# Recognition of an Asgard CopG domain protein by a helical minibinder

A tryptophan offers its broad indole ring from a helix of the target, a ribbon-helix-helix CopG domain-containing protein from the Asgard group. The binder that faces it is a 65-residue, three-helix miniprotein. All structures and binding effects described here are computed, not measured.

Target sequence: MITMSVLSVRIDKELEEKIKFLMEKQKIVDKSAYIRKLLAESIKDELLDYLSKEIENRNISIWKAAEIAQMSLRGMMHELAKRNIMIYDERALNEDLSFAKKEG

Starting binder: MDDIAELEALNESDMSIGELAERARRIKRRILRRLIAADEDERAEIKTNLYLAHDLFFDLAMRAQ

The predicted pose of the binder on its target:
Amino acid sequence: MITMSVLSVRIDKELEEKIKFLMEKQKIVDKSAYIRKLLAESIKDELLDYLSKEIENRNISIWKAAEIAQMSLRGMMHELAKRNIMIYDERALNEDLSFAKKEG
Amino acid sequence: MDDIAELEALNESDMSIGELAERARRIKRRILRRLIAADEDERAEIKTNLYLAHDLFFDLAMRAQ
């Protein structure tokens, strides 16, 4: 079951005029759909920024963050890389590799 | 056998946190050995799997203490 809610916000005339300008130039006719798309994209970015910081601070795992963001694990790894967040740095990797070689 | 699928199955299991952490550690070690043996074409994918296994192991180990 998919439900929709109504969100009402007051926007100033300047912002509304920018929205109308962009819709006209891009030949977008459905204002509600356009606003929903922009909002979804912005919220996704904000959510990823928040989750990335939580991962960096070790408050949540990548596995949990991917669940919250409703994305694949590899997708979450990509977003972390874009933000230069490395939870398993090169020194730790090299130490693990060296240790694994000795244990054979 | 897909290392990520094994890790996902482990994450959904009802074993104790200590048992999960030990299983994740063994999977991480296995991936490390694959990385050592891998040719250049395979390394990027294996490193991605290794990072995810490391993350899961660390999460479980923190919760187990």

At the outset, binder L7, E8, L52 and L56 surround the tryptophan, W63. The binder's third helix also meets target R74, M77 and Y88, while its second lies along the target helix bearing D96, L97 and A100. Each step modifies the working design, the best so far, and is judged against it.

## Step 1: Y51W and F58L

The Y51W/F58L variant is predicted to bind the target about equally well. In helix 3, binder W51 trades the tyrosine's contact with target M77 for M86 and adds a hydrogen bond to the Y88 backbone. Neither residue at binder position 58 makes steady contact. Gains and losses elsewhere may offset each other, and the starting design stays.

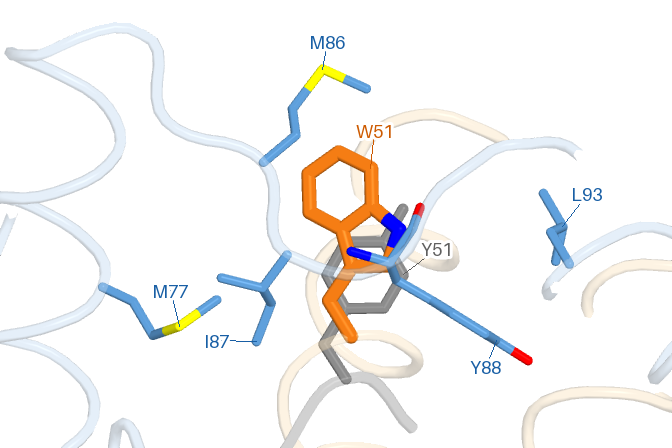
Y51W with target M77, M86, I87, Y88 and L93, showing the old side chain in gray, the new in orange and the target's residues in blue. The close-ups each come from a single predicted structure, whose polar contacts are dashed; some don't hold up in repeat predictions, and the text doesn't count them.

## Step 2: N49D and Y51E

Relative to the working design, N49D with Y51E seems to favor complex formation in the model. Binder D49 turns a hydrogen bond with target R74 into a salt bridge, while binder E45 loses its own bridge to that arginine. E51 lies against target M77 and Y88, as the tyrosine did. Charge pairing may contribute, but neither substitution is tested alone. Both are carried forward.

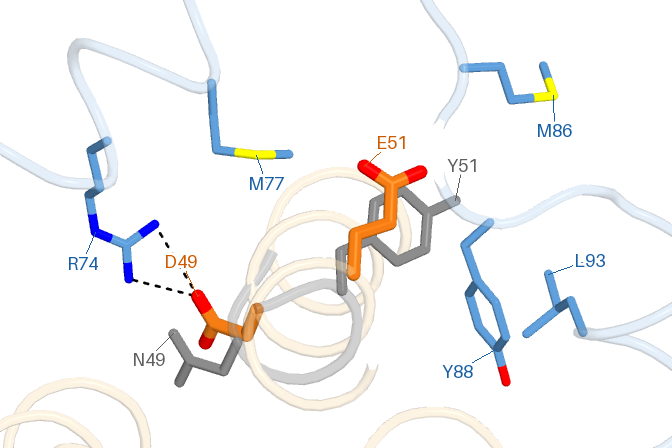
Y51E and N49D with target R74, M77, M86, Y88 and L93.

## Step 3: L7E and L56I

For this binder, L7E with L56I is predicted to hinder binding severely. Both leucines, one in helix 1 and one in helix 3, rest on target W63, and the variant cannot be placed reliably. A charge beside the indole, a differently branched side chain, or both may spoil the fit. The leucines stay.

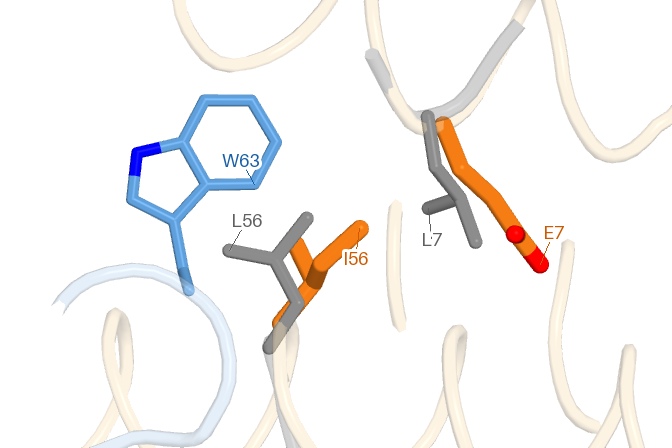
L56I and L7E beside target W63.

## Step 4: L50E and E51Q

L50E with E51Q seems to diminish computed affinity. Binder E50 still touches target Y88 but brings its carboxylate near target D96, and Q51 keeps the contacts with target M77 and Y88. Repulsion between like charges plausibly outweighs the contacts gained elsewhere, although Q51 may share responsibility. Neither is kept.

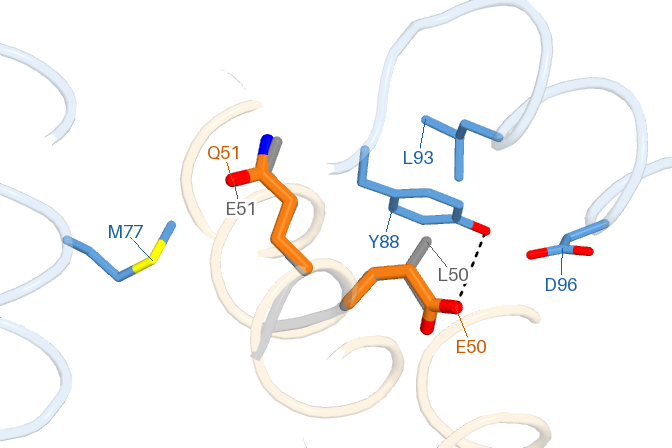
E51Q and L50E with target M77, Y88, L93 and D96.

## Step 5: E8D and L56E

Versus the working design, the E8D/L56E variant is predicted to be much the weaker binder. Binder E8 ordinarily lies against target W63 and L73, and L56 against W63; the variant has no dependable bound arrangement. Aspartate shortens the reach at position 8, and glutamate puts charge into a nonpolar contact, so either could be costly. The pair is set aside.

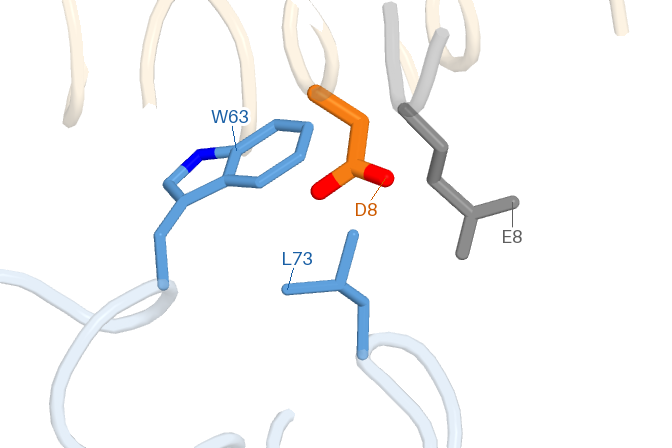
E8D with target W63 and L73.

## Step 6: L7T and L50M

L7T with L50M is a large predicted loss for binding. The binder leucines contact target W63 and Y88 respectively, and without them the modelled complex becomes uncertain. Small, polar threonine may cover the indole poorly, though the methionine's effect cannot be separated. The working design is unchanged.

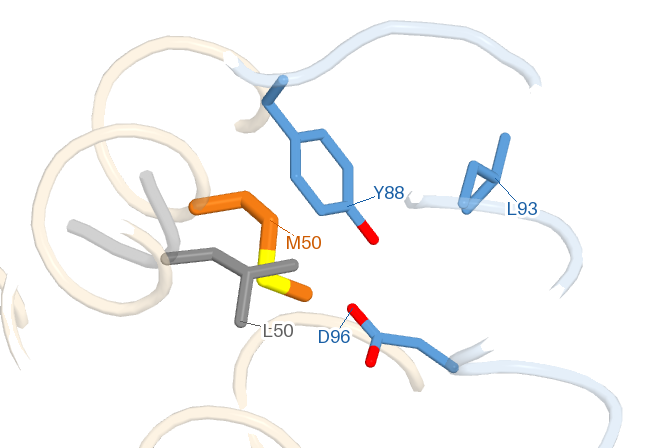
L50M with target Y88, L93 and D96.

## Step 7: D2L and K47R

The D2L/K47R variant is expected to bind the target worse. Near the binder's N terminus, D2 grazes target R74, whereas L2 has no lasting partner. In helix 3, R47 keeps the lysine's salt bridge to target E90, hydrogen-bonds to the Y88 backbone and touches L93. These added contacts do not explain the decline; losing a negative charge near R74 might. Neither substitution is retained.

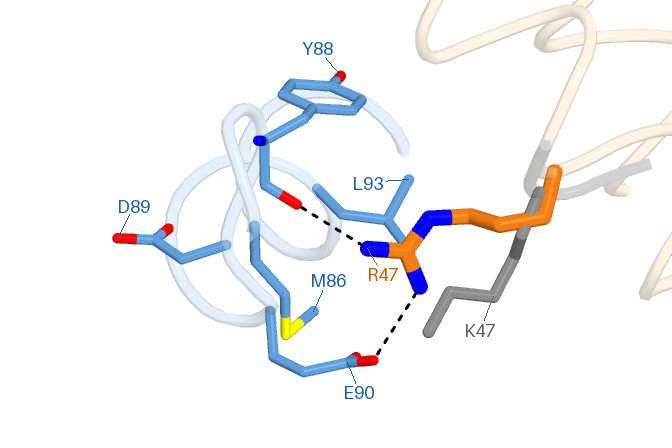
K47R with target M86, Y88, D89, E90 and L93.

## Step 8: L7F and E8R

Relative to the working design, L7F with E8R is predicted to disfavor complex formation. Binder F7 remains on target W63, but R8 only brushes W63 and L73, where the glutamate sat closely. That loosening may be the cost, despite new contacts from binder F58 to target R58, I60 and S61. L7 and E8 remain.

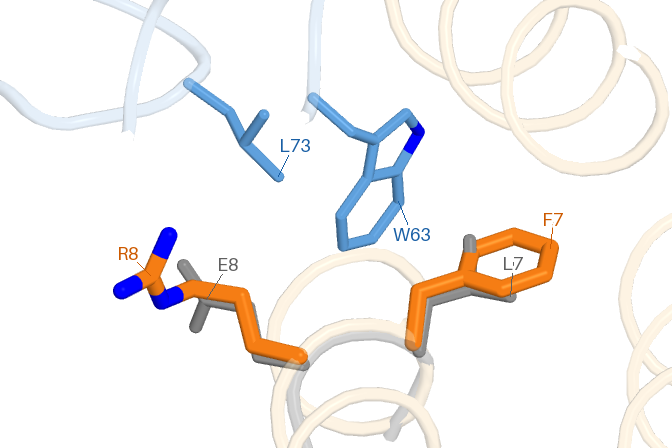
E8R and L7F with target W63 and L73.

## Step 9: R33Y and D55G

For this binder, R33Y with D55G greatly hinders modelled binding, leaving no trustworthy placement. Binder R33, in helix 2, has no stable contact in the working design. D55, however, nestles against target S61, I62 and W63 and hydrogen-bonds to the backbone of I62 and W63. Glycine removes that side chain and tends to destabilize helices, making it the likelier cause. Both are dropped.

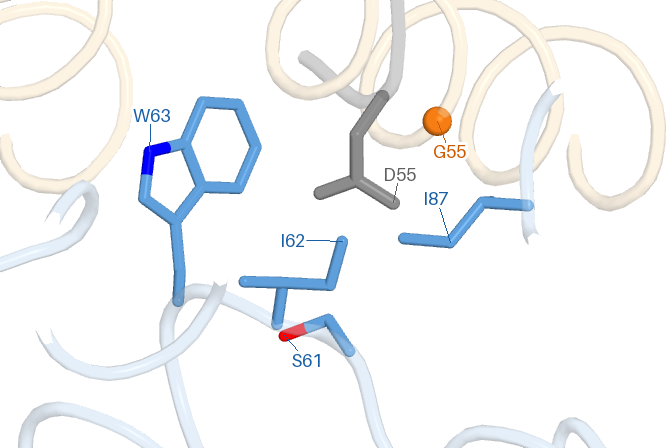
D55G with target S61, I62, W63 and I87.

## Step 10: L56A

L56A seems to diminish predicted affinity. Binder L56 leans on target W63, and with only a methyl group there the binder's position becomes uncertain. This lone substitution suggests that the indole needs a substantial nonpolar partner. Alanine is not adopted.

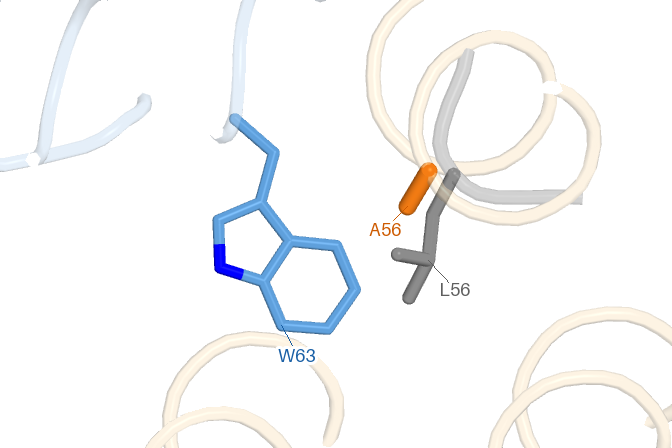
L56A beside target W63.

## Step 11: L56F

Versus the working design, the L56F variant is predicted to be by far the stronger binder. Phenylalanine meets target W63 as leucine does, but its broad aromatic ring probably complements the indole better. Binder D2 also gains a salt bridge to target R74, while binder D55 and F58 reach target I87 and R58 respectively. F56 joins the working design.

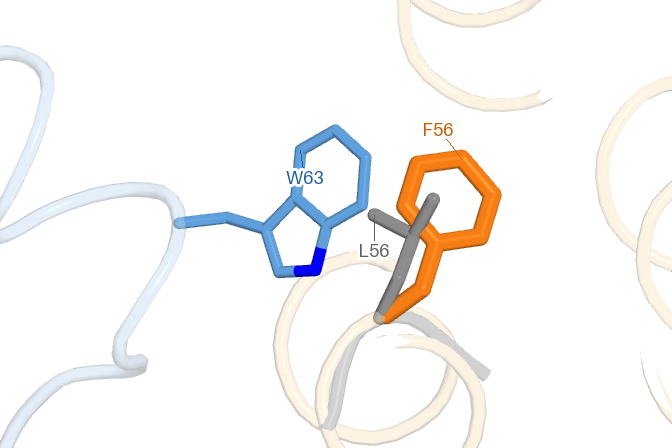
L56F beside target W63.

## Step 12: K28R and D49Q

K28R with D49Q is computed to be roughly binding-neutral. In helix 2, binder R28 preserves the salt bridge to target D96. Q49 scarcely reaches target R74, but binder E45 resumes its bridge there, perhaps compensating for the missing aspartate. Other contacts come and go, and the working design keeps K28 and D49.

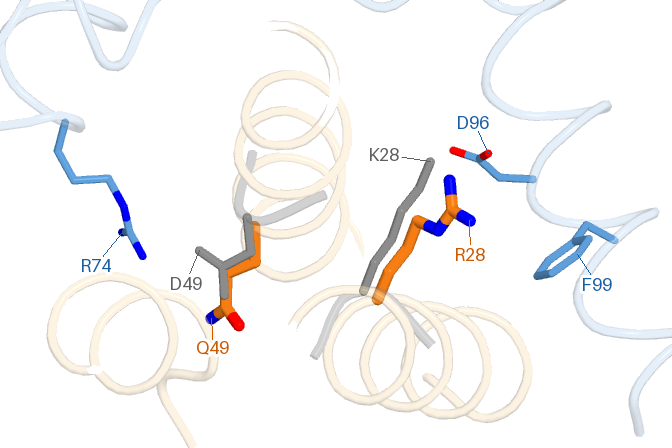
K28R and D49Q with target R74, D96 and F99.

## Step 13: L50V and H54T

The L50V/H54T variant is predicted to bind the target better. Both helix 3 positions touch target Y88 before and after, and binder D55 loses its contact with target I87. The contacts give no clear explanation, though smaller side chains may accommodate the tyrosine more comfortably. The substitutions are carried forward together.

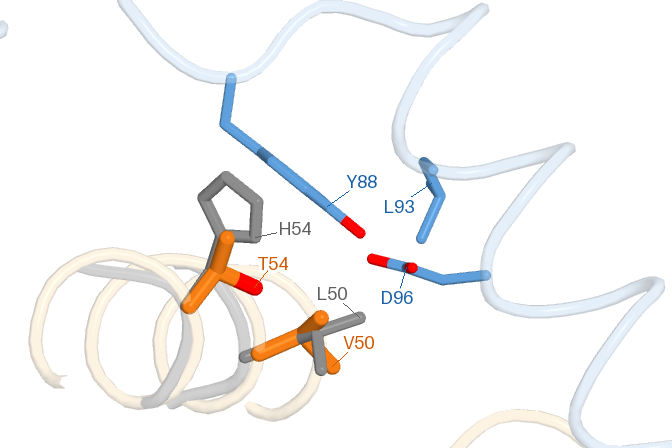
L50V and H54T with target Y88, L93 and D96.

## Step 14: D39S and M62K

Relative to the working design, D39S with M62K seems to leave modelled complex formation unaffected. Binder position 39 lies in a loop and engages the target in neither form. Near the end of helix 3, K62 rests on target N59 and hydrogen-bonds to its backbone, where methionine made only glancing contact. Competition from water may limit that bond's value. Neither is kept.

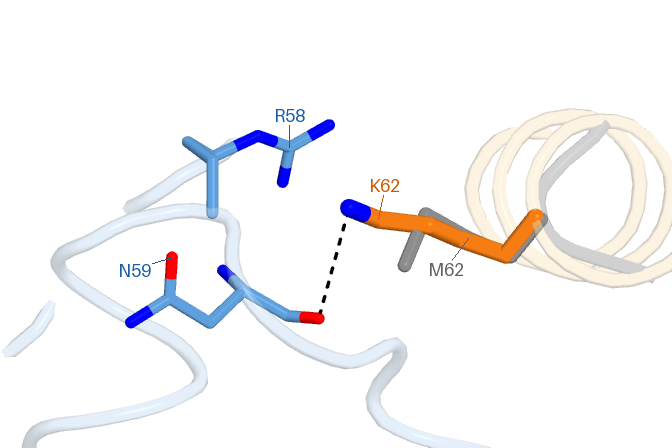
M62K with target R58 and N59.

## Step 15: I46V and M62K

For this binder, I46V with M62K is predicted to be about neutral for binding. Neither isoleucine nor valine at position 46, in helix 3, contacts the target steadily. Binder K62 again bonds to the backbone of target N59 without evident benefit, and the working design stands.

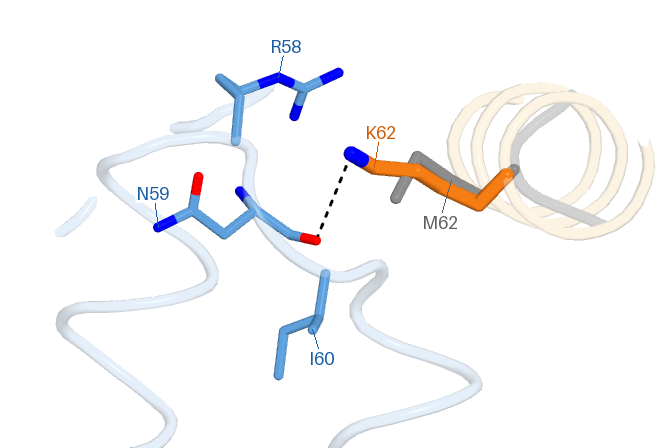
M62K with target R58, N59 and I60.

## Step 16: E12R and A21S

E12R with A21S seems to leave computed affinity intact. These binder positions, in helices 1 and 2, have no persistent target contact before or after. The salt bridge from binder D2 to target R74 disappears at little apparent cost. Neither substitution is adopted.

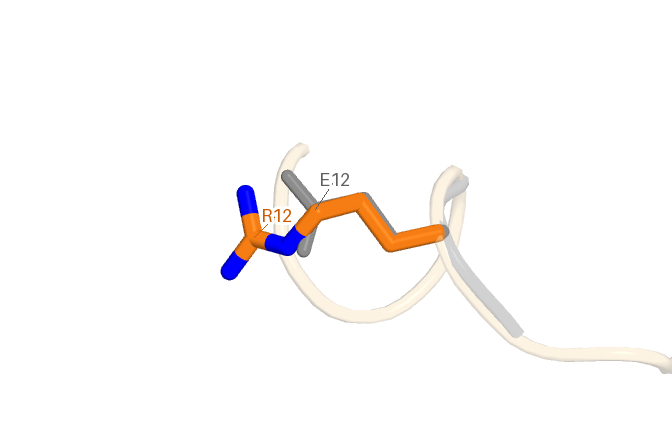
E12R, with no target residue close enough to be drawn.

## The resulting design

The best design carries N49D, L50V, Y51E, H54T and L56F, all in helix 3. It is predicted to bind far better than the start, and its interface is modelled with confidence.

Final binder: MDDIAELEALNESDMSIGELAERARRIKRRILRRLIAADEDERAEIKTDVELATDFFFDLAMRAQ

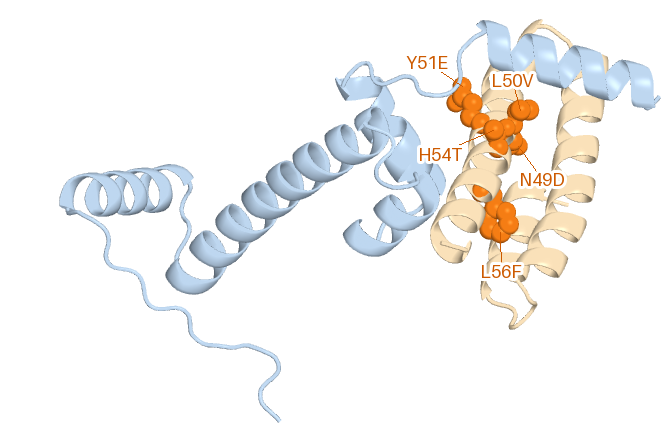
The whole final complex, with the target pale blue, the binder pale orange and the side chains that differ from the start as orange spheres.

## What this target wants from a binder

Above all, the predictions favor close nonpolar packing around target W63. Phenylalanine at binder position 56 is the only gain traced to a single substitution. L7 and E8 are best left beside the indole, since every pair altering either fares worse. Binder L52 and D55 supply backbone-directed hydrogen bonds here, and the aspartate appears worth preserving.

Around target Y88, the favored combination is compact V50 and T54 with E51. Complementary charges pair binder D49 with target R74, K28 with D96, K47 with E90 and R29 with E103, with some latitude at positions 28 and 49. Binder L32, L35 and I36 provide aliphatic cover for target L97 and A100, though they are never varied.

The predictions discourage alanine at binder position 56. On the less certain evidence of paired substitutions, they also discourage glutamate or isoleucine there, polar residues at 7, glycine at 55 and an acid at 50 near target D96. Extra peripheral hydrogen bonds bring no evident predicted gain.